# Questions of fit: a minibinder for a thioesterase domain

A strand proline, flanked by phenylalanine and lysine, marks the binding site on this thioesterase domain-containing protein from Pseudomonadota. Nonpolar helix residues and several glutamates lie nearby. All structures and outcomes here are computed, not measured.

Target: MQHEGFAELVGFEIFPKSDGTSTGTLEVQKEHLNPNGVVHGGALFTLLDTCLGAALMQRLDTGEICATLQISMNFLKPVFTGTVECRAHVVSKGKRIGNVRGELYVGEKLVGTADGNFAIMQPSK

Starting binder: QPPGRWTVEEAEELIPQLVREYREARRRGDEERKQEVLDRIIQAAFFLYMRGSPQAWAALDEALAN

Computed backbone of the complex, before any changes:
């Protein structure tokens, strides 16, 4: 069976809402682990990037798209197993830039934070 | 598996059903249900968008405005 897209390849799901928030989940699998048994920062970054973008997409006007300019992540605690949950919300949206924040949890434990800036574009105008 | 997980086919079949339910809730003034269903539509449309099927997402505002 062929998987469609990068979210399927990494193995996470994203759940945007109409209120400018989004959540995402990654069930930790062995393929996500580095040689020391810790979830790779790249897997966490991809989850965050997609989840933050999805939150901003809910605030875009018709015809707008967004793209990542910069994300700063803090890896606060190692993750070994379980389900990683991302929680994202739009902090501010201007005409050309959206600022979005996110947090990563395993259960109730905060394991990471992020702050990102996204370009907002009108590709056909 | 997390709540809301679908196949592409399931999401494609679900969206027309959810749009009908959204319109019903709006018609009867059930604001809470309307918003719950809207979130489900958004999530299914985004699921398809991320898998190379962007049409539901791109048309979402127009489809729900009427």
């Amino acid at each position: 069976m062929q998987h469609e897209g990068f979210a399927e390849l990494v193995g996470f799901e994203i759940f945007p809402k109409s209120d400018g928030t989004s959540t995402g989940t990654l069930e930790v699998q062995k393929e996500h682990l580095n040689p020391n048994g810790v979830v790779h920062g790249g897997a966490l970054f991809t989850l965050l990037d997609t989840c933050l973008g999805a939150a901003l997409m809910q605030r875009l006007d018709t015809g707008e798209i967004c793209a990542t300019l910069q994300i700063s992540m803090n890896f606060l605690k190692p993750v070994f197993t379980g389900t990683v949950e991302c929680r994202a919300h739009v902090v501010s949206k201007g005409k050309r830039i959206g600022n979005v924040r996110g947090e990563l949890y395993v259960g109730e434990k905060l394991v990471g934070t992020a702050d990102g800036n996204f370009a907002i574009m009108q590709p056909s105008k | 598996q997390p709540p809301g997980r679908w196949t592409v086919e399931e999401a494609e079949e679900l969206i027309p059903q959810l749009v009908r339910e959204y319109r019903e809730a709006r018609r009867r003034g059930d604001e809470e249900r309307k918003q719950e269903v809207l979130d489900r539509i958004i999530q299914a449309a985004f699921f398809l968008y991320m898998r190379g099927s962007p049409q539901a997402w791109a048309a979402l505002d127009e489809a729900l405005a009427n």

The binder's second helix supplies most of the starting interface. Residues belong to the binder unless marked as the target's.

## P2R and S53R

Problem: What do P2R and S53R do to binding?

Solution: They strengthen predicted binding, making this mutant the current lead. Both sit in loops. Pro2 grazes target Phe15, while Arg2 has no steady partner. Unlike Ser53, Arg53 forms a salt bridge with target Glu4, a plausible contribution that this pair cannot isolate.

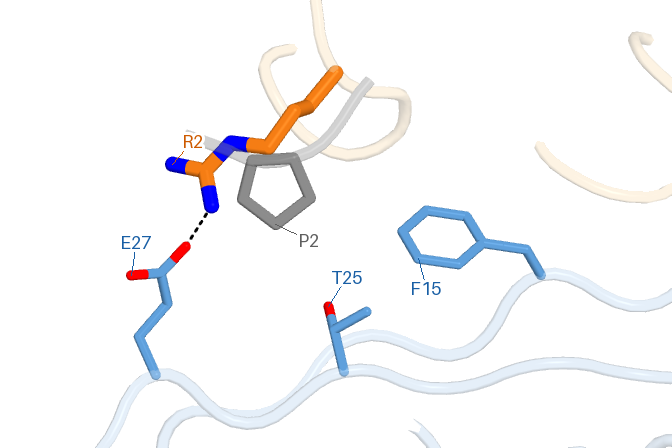
P2R near target Phe15, with the old side chain gray, the new orange and target residues blue. These views use one predicted model apiece and draw its polar contacts as dashes; the description keeps to bonds found in a majority of the models.

## F46I, F47R and D61H

Problem: What happens to binding with F46I, F47R and D61H?

Solution: It likely falls sharply, and no reliable pose emerges. In the lead, helix 2's Phe46 rests against target Ile14, Pro16, Ala54 and Met57, Phe47 grazes target Glu13, and helix 3's Asp61 hydrogen-bonds to target Thr62. Any of the changes could be responsible.

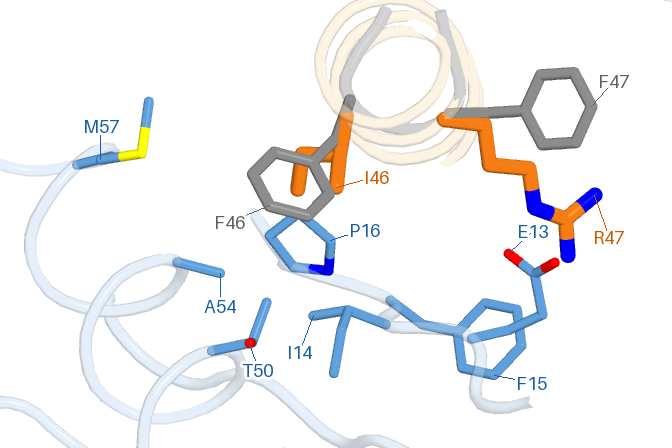
F46I and F47R laid onto the earlier pose, near target Glu13, Ile14 and Pro16.

## I42R, F47L and Y49F

Problem: Does the I42R, F47L, Y49F mutant outperform the current lead?

Solution: No, it is predicted to do far worse, with its placement uncertain. On helix 2, Ile42 had touched target Pro16, Ser18 and Gln58, and Tyr49 target Met57. Charged arginine may suit the isoleucine's space poorly.

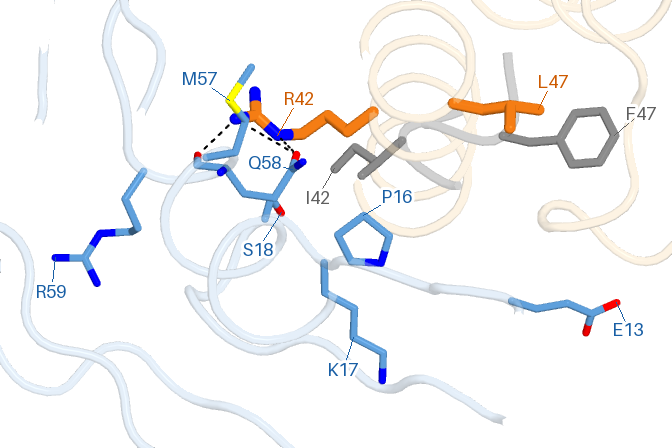
I42R and F47L near target Glu13, Pro16 and Gln58.

## F47R and R53Y

Problem: What is the consequence of F47R with R53Y?

Solution: Reduced predicted binding. Arg47 only brushes target Glu8, Tyr53 loses the bridge to target Glu4, and Arg51 loses its bridge to target Glu13. Poorer charge pairing probably contributes.

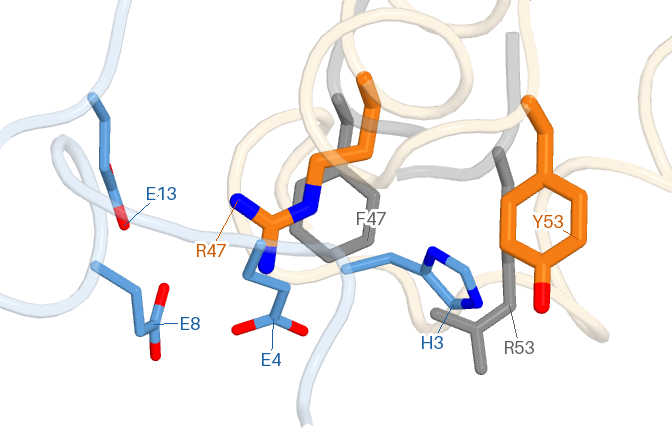
F47R and R53Y near target Glu4, Glu8 and Glu13.

## D39E

Problem: How would you characterise D39E?

Solution: Unfavourable: modelled binding suffers. On helix 2, Glu39 still touches target Lys17 but loses aspartate's hydrogen bonds to target Ser18. Target Gln58 trades Ile42 for Trp57, and Arg53's bridge disappears, suggesting that the longer acid shifts the binder.

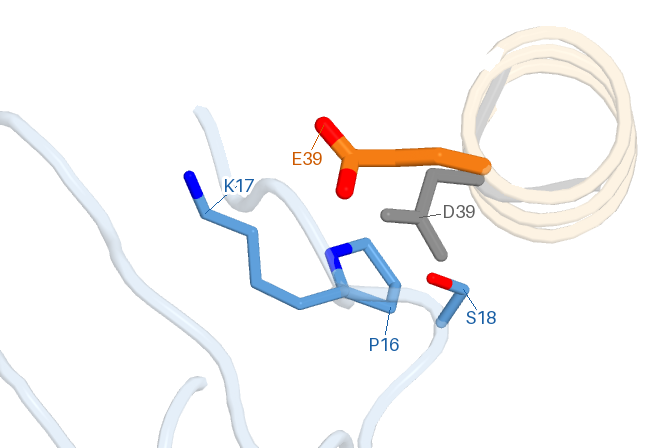
D39E near target Lys17 and Ser18.

## F46I

Problem: What does F46I alone do to binding?

Solution: It greatly weakens predicted binding, leaving no dependable pose. Phenylalanine's ring spans the target's strand and helix, a nonpolar gap that shorter, branched isoleucine probably cannot fill.

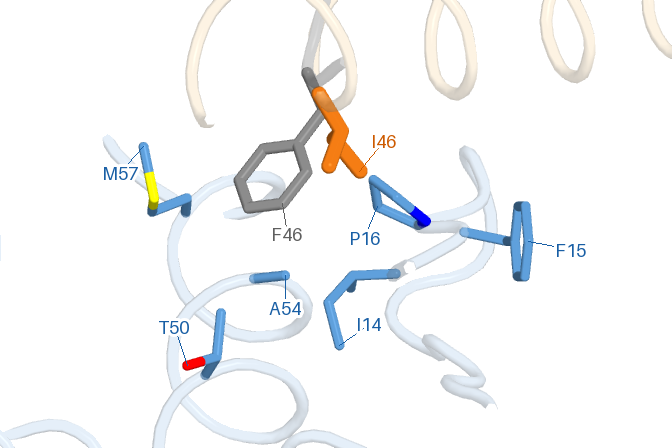
F46I laid onto the earlier pose, near target Ile14, Pro16, Ala54 and Met57.

## P3I and F46V

Problem: What happens to binding with P3I and F46V?

Solution: It likely drops steeply, and placement becomes unclear. Loop residue Pro3 had rested on target Phe15. Valine is smaller still than isoleucine and presumably underfills position 46, though either change could hurt.

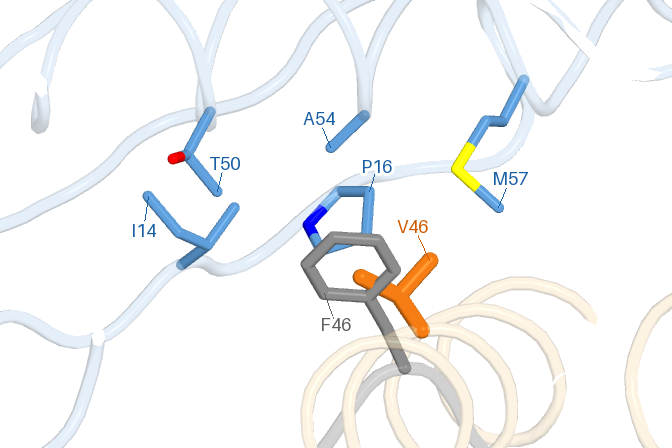
F46V near target Ile14, Pro16 and Met57.

## M50L

Problem: Does M50L outperform the current lead?

Solution: Yes, predicted binding improves, and this mutant takes the lead. On helix 2, Leu50 keeps methionine's contacts with target Ala7 and Thr50 and adds target Ile14. Less flexible leucine may fit this largely nonpolar patch more snugly.

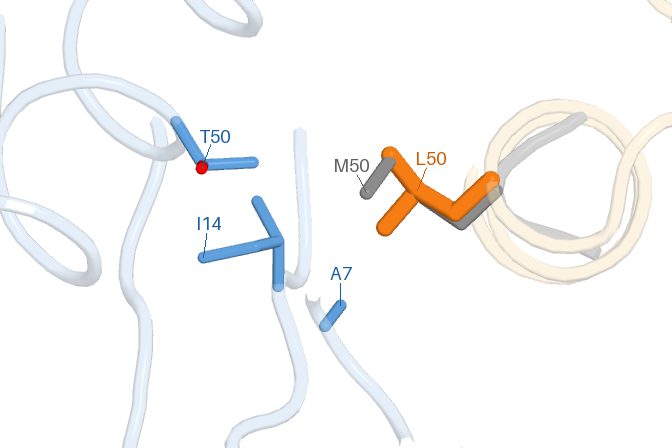
M50L near target Ala7, Ile14 and Thr50.

## I42L

Problem: What is the consequence of I42L?

Solution: Essentially unaltered predicted binding, so the lead stays. Leucine keeps target Ser18 and exchanges target Pro16 and Gln58 for Lys17, apparently an even trade between similar side chains.

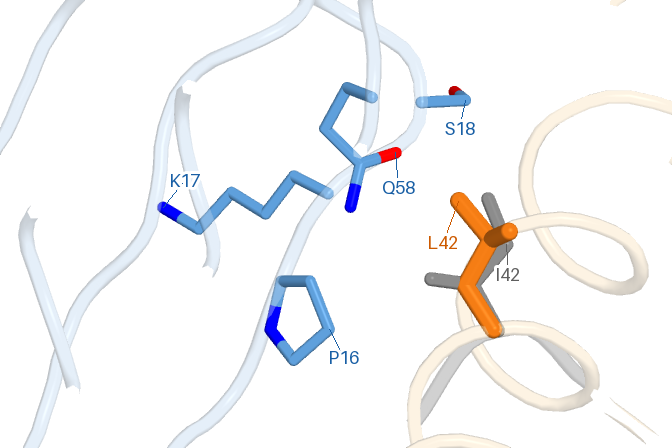
I42L near target Pro16, Lys17, Ser18 and Gln58.

## D39I, Y49Q and L50F

Problem: How would you characterise D39I, Y49Q and L50F together?

Solution: Very unfavourable for computed binding, with no trustworthy pose. Isoleucine's side chain cannot hydrogen-bond to target Ser18, glutamine removes the ring against target Met57, and phenylalanine may crowd leucine's patch. Their separate costs are unknown.

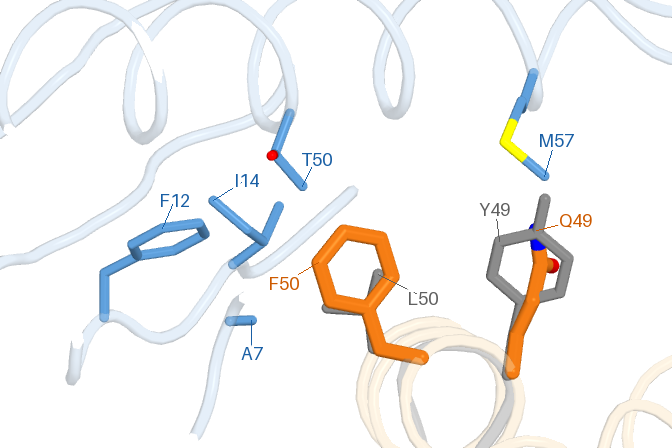
L50F and Y49Q laid onto the earlier pose, near target Ala7, Ile14 and Met57.

## Q43A, F46L and W57Q

Problem: What do Q43A, F46L and W57Q do to binding?

Solution: They severely weaken predicted binding, leaving the pose unresolved. Helix 2's Gln43 had lain against target Phe15 and Pro16, hydrogen-bonding to the proline's backbone, while helix 3's Trp57 had touched target Met57. Losing both with Phe46's ring probably strips the interface's centre.

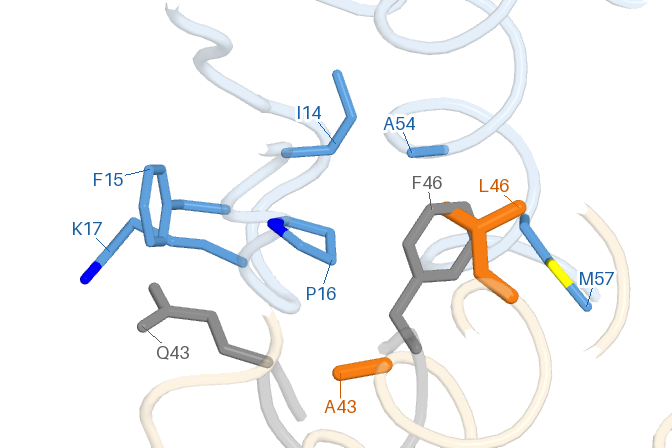
F46L and Q43A near target Phe15, Pro16 and Met57.

## L38K and I42D

Problem: What happens to binding with L38K and I42D?

Solution: It likely goes down. On helix 2, Lys38 loses leucine's contact with target Ser18. Asp42 hydrogen-bonds to target Gln58 but leaves target Pro16 and Ser18, and the new bond apparently cannot repay the lost packing.

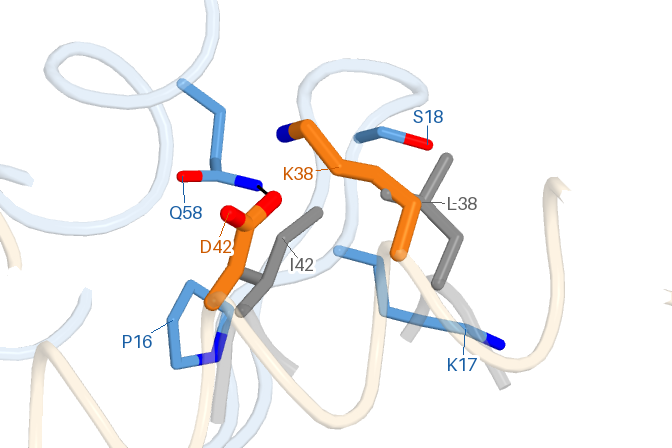
I42D and L38K near target Ser18 and Gln58.

## L50M and R53N

Problem: Does L50M with R53N outperform the current lead?

Solution: No, it is predicted to underperform. Neutral Asn53 loses the bridge to target Glu4. Met50 here touches the same residues as leucine, so leucine's earlier advantage may lie in shape rather than reach.

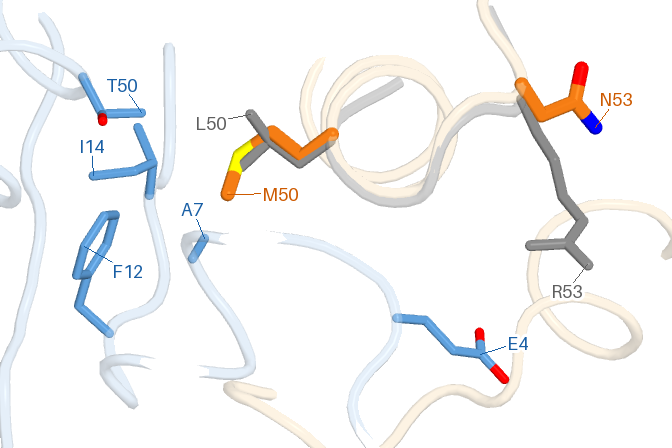
L50M and R53N near target Glu4, Ala7 and Ile14.

## L38K and I42T

Problem: What is the consequence of L38K with I42T?

Solution: Reduced modelled binding. Lys38 keeps touching target Ser18, and Trp57 gains target Pro16, but Thr42 retains only that proline among isoleucine's partners. Smaller, polar threonine may cover the site less well.

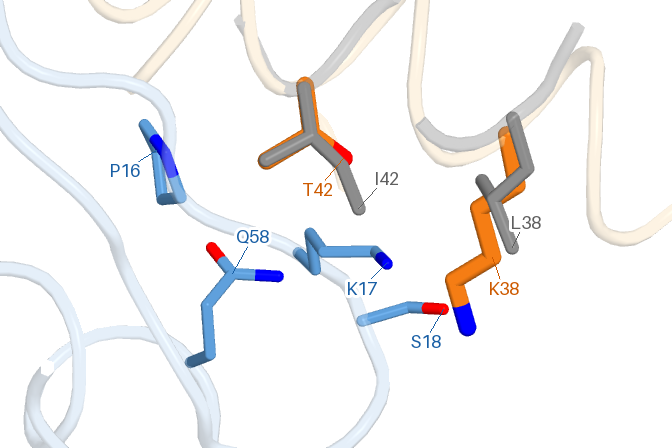
I42T and L38K near target Pro16 and Ser18.

## G4Y, I42F and R51N

Problem: How would you characterise G4Y, I42F and R51N together?

Solution: Strongly unfavourable for predicted binding, with no settled pose. Bulk grows at position 42 and at loop position 4, where glycine had skimmed target Glu13 and Phe15. Asparagine cannot replace the salt bridges from helix 2's Arg51 to target Glu8 and Glu13. Each could contribute.

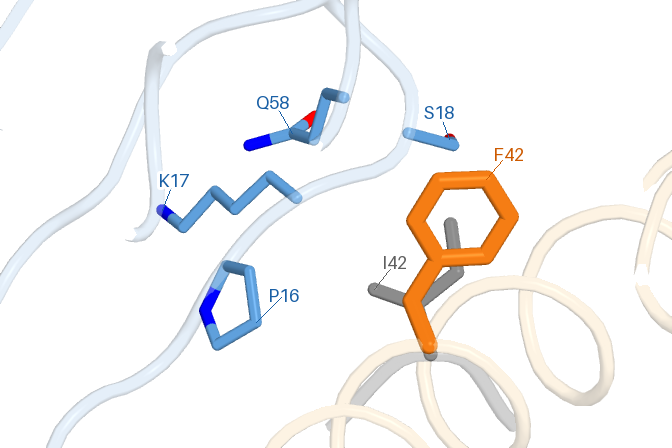
I42F near target Pro16, Ser18 and Gln58.

## R2P, D39E and I42L

Problem: What do R2P, D39E and I42L do to binding?

Solution: They strengthen predicted binding and all carry forward. Position 2 has no steady partner either way, and Leu42 only skims the target. Glu39 now preserves the hydrogen bonds to target Ser18 that D39E alone loses. Context evidently matters, but the contacts do not explain the gain.

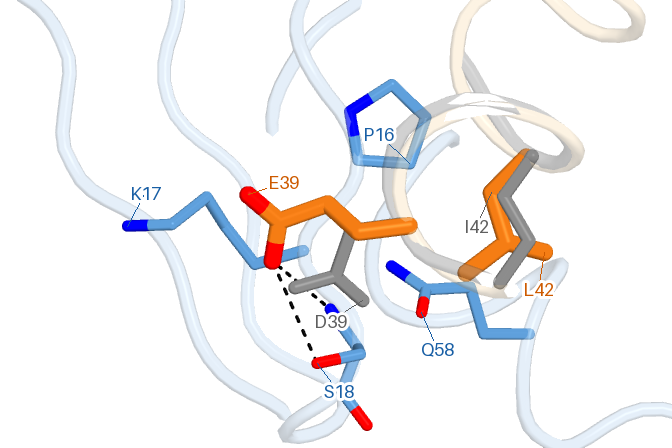
D39E and I42L near target Lys17 and Ser18.

## I15L, I41A and D61P

Problem: What happens to binding with I15L, I41A and D61P?

Solution: It likely goes up, giving a new lead. Positions 15 and 41, in helices 1 and 2, lack steady target contacts before and after. Pro61 loses the hydrogen bond to target Thr62, and Leu50 leaves target Thr50. These losses cannot explain the improvement, which might involve the binder's own fold.

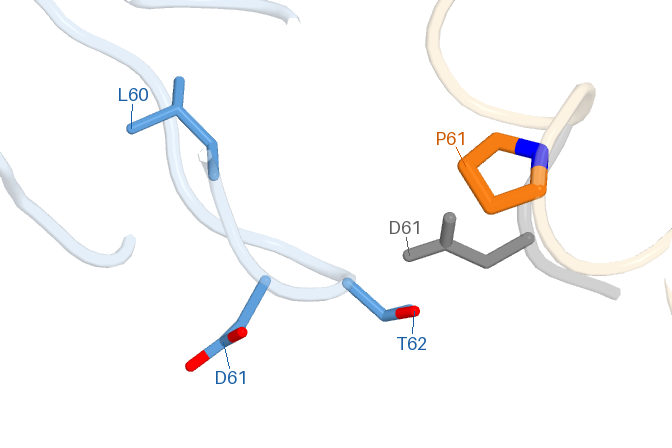
D61P near target Leu60, Asp61 and Thr62.

## E39D, Q43S and R53S

Problem: Does the E39D, Q43S, R53S mutant outperform the current lead?

Solution: No, it is predicted to do far worse. Asp39 holds target Ser18 but leaves target Lys17. Short Ser43 loses the backbone bond to target Pro16, and Ser53 the bridge to target Glu4. New contacts from Gln35 and Leu42 around target Ser18 apparently cannot compensate.

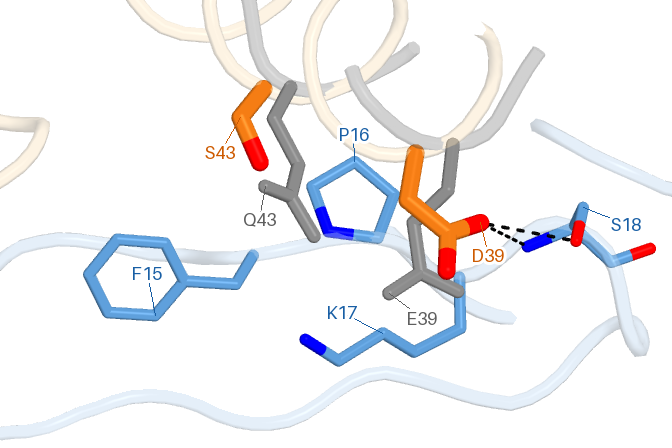
E39D and Q43S near target Pro16, Lys17 and Ser18.

## What does this target want?

The best design, predicted to bind far better than the start, carries I15L, D39E, I41A, I42L, M50L, S53R and D61P.

Final binder: QPPGRWTVEEAEELLPQLVREYREARRRGDEERKQEVLERALQAAFFLYLRGRPQAWAALPEALAN

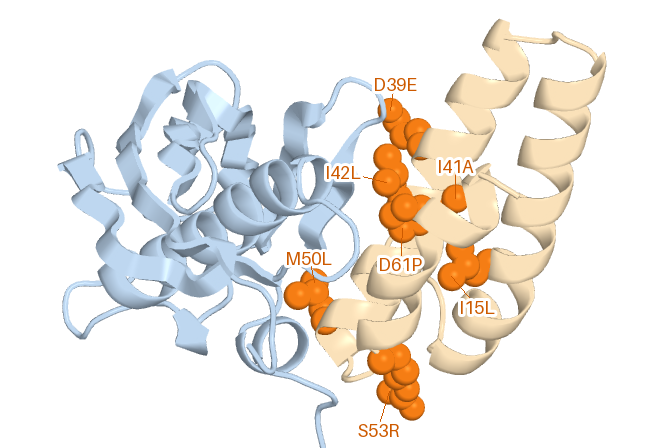
The final complex, with the target pale blue, the binder pale orange and changed side chains as orange spheres.

The predictions favour a nonpolar centre: aromatic Phe46 between the target's strand and helix, Leu50 on target Ala7 and Ile14, and the rings of Tyr49 and Trp57 on target Met57. Around it, they favour Gln43 bonding to target Pro16's backbone, an acid at 39 bonding to target Ser18, and arginines at 51 and 53 facing the target's glutamates. Isoleucine or leucine suits position 42.

They disfavour shrinking Phe46 and, on the less direct evidence of combined changes, shortening Gln43, removing either arginine, or making position 42 polar, charged or aromatic.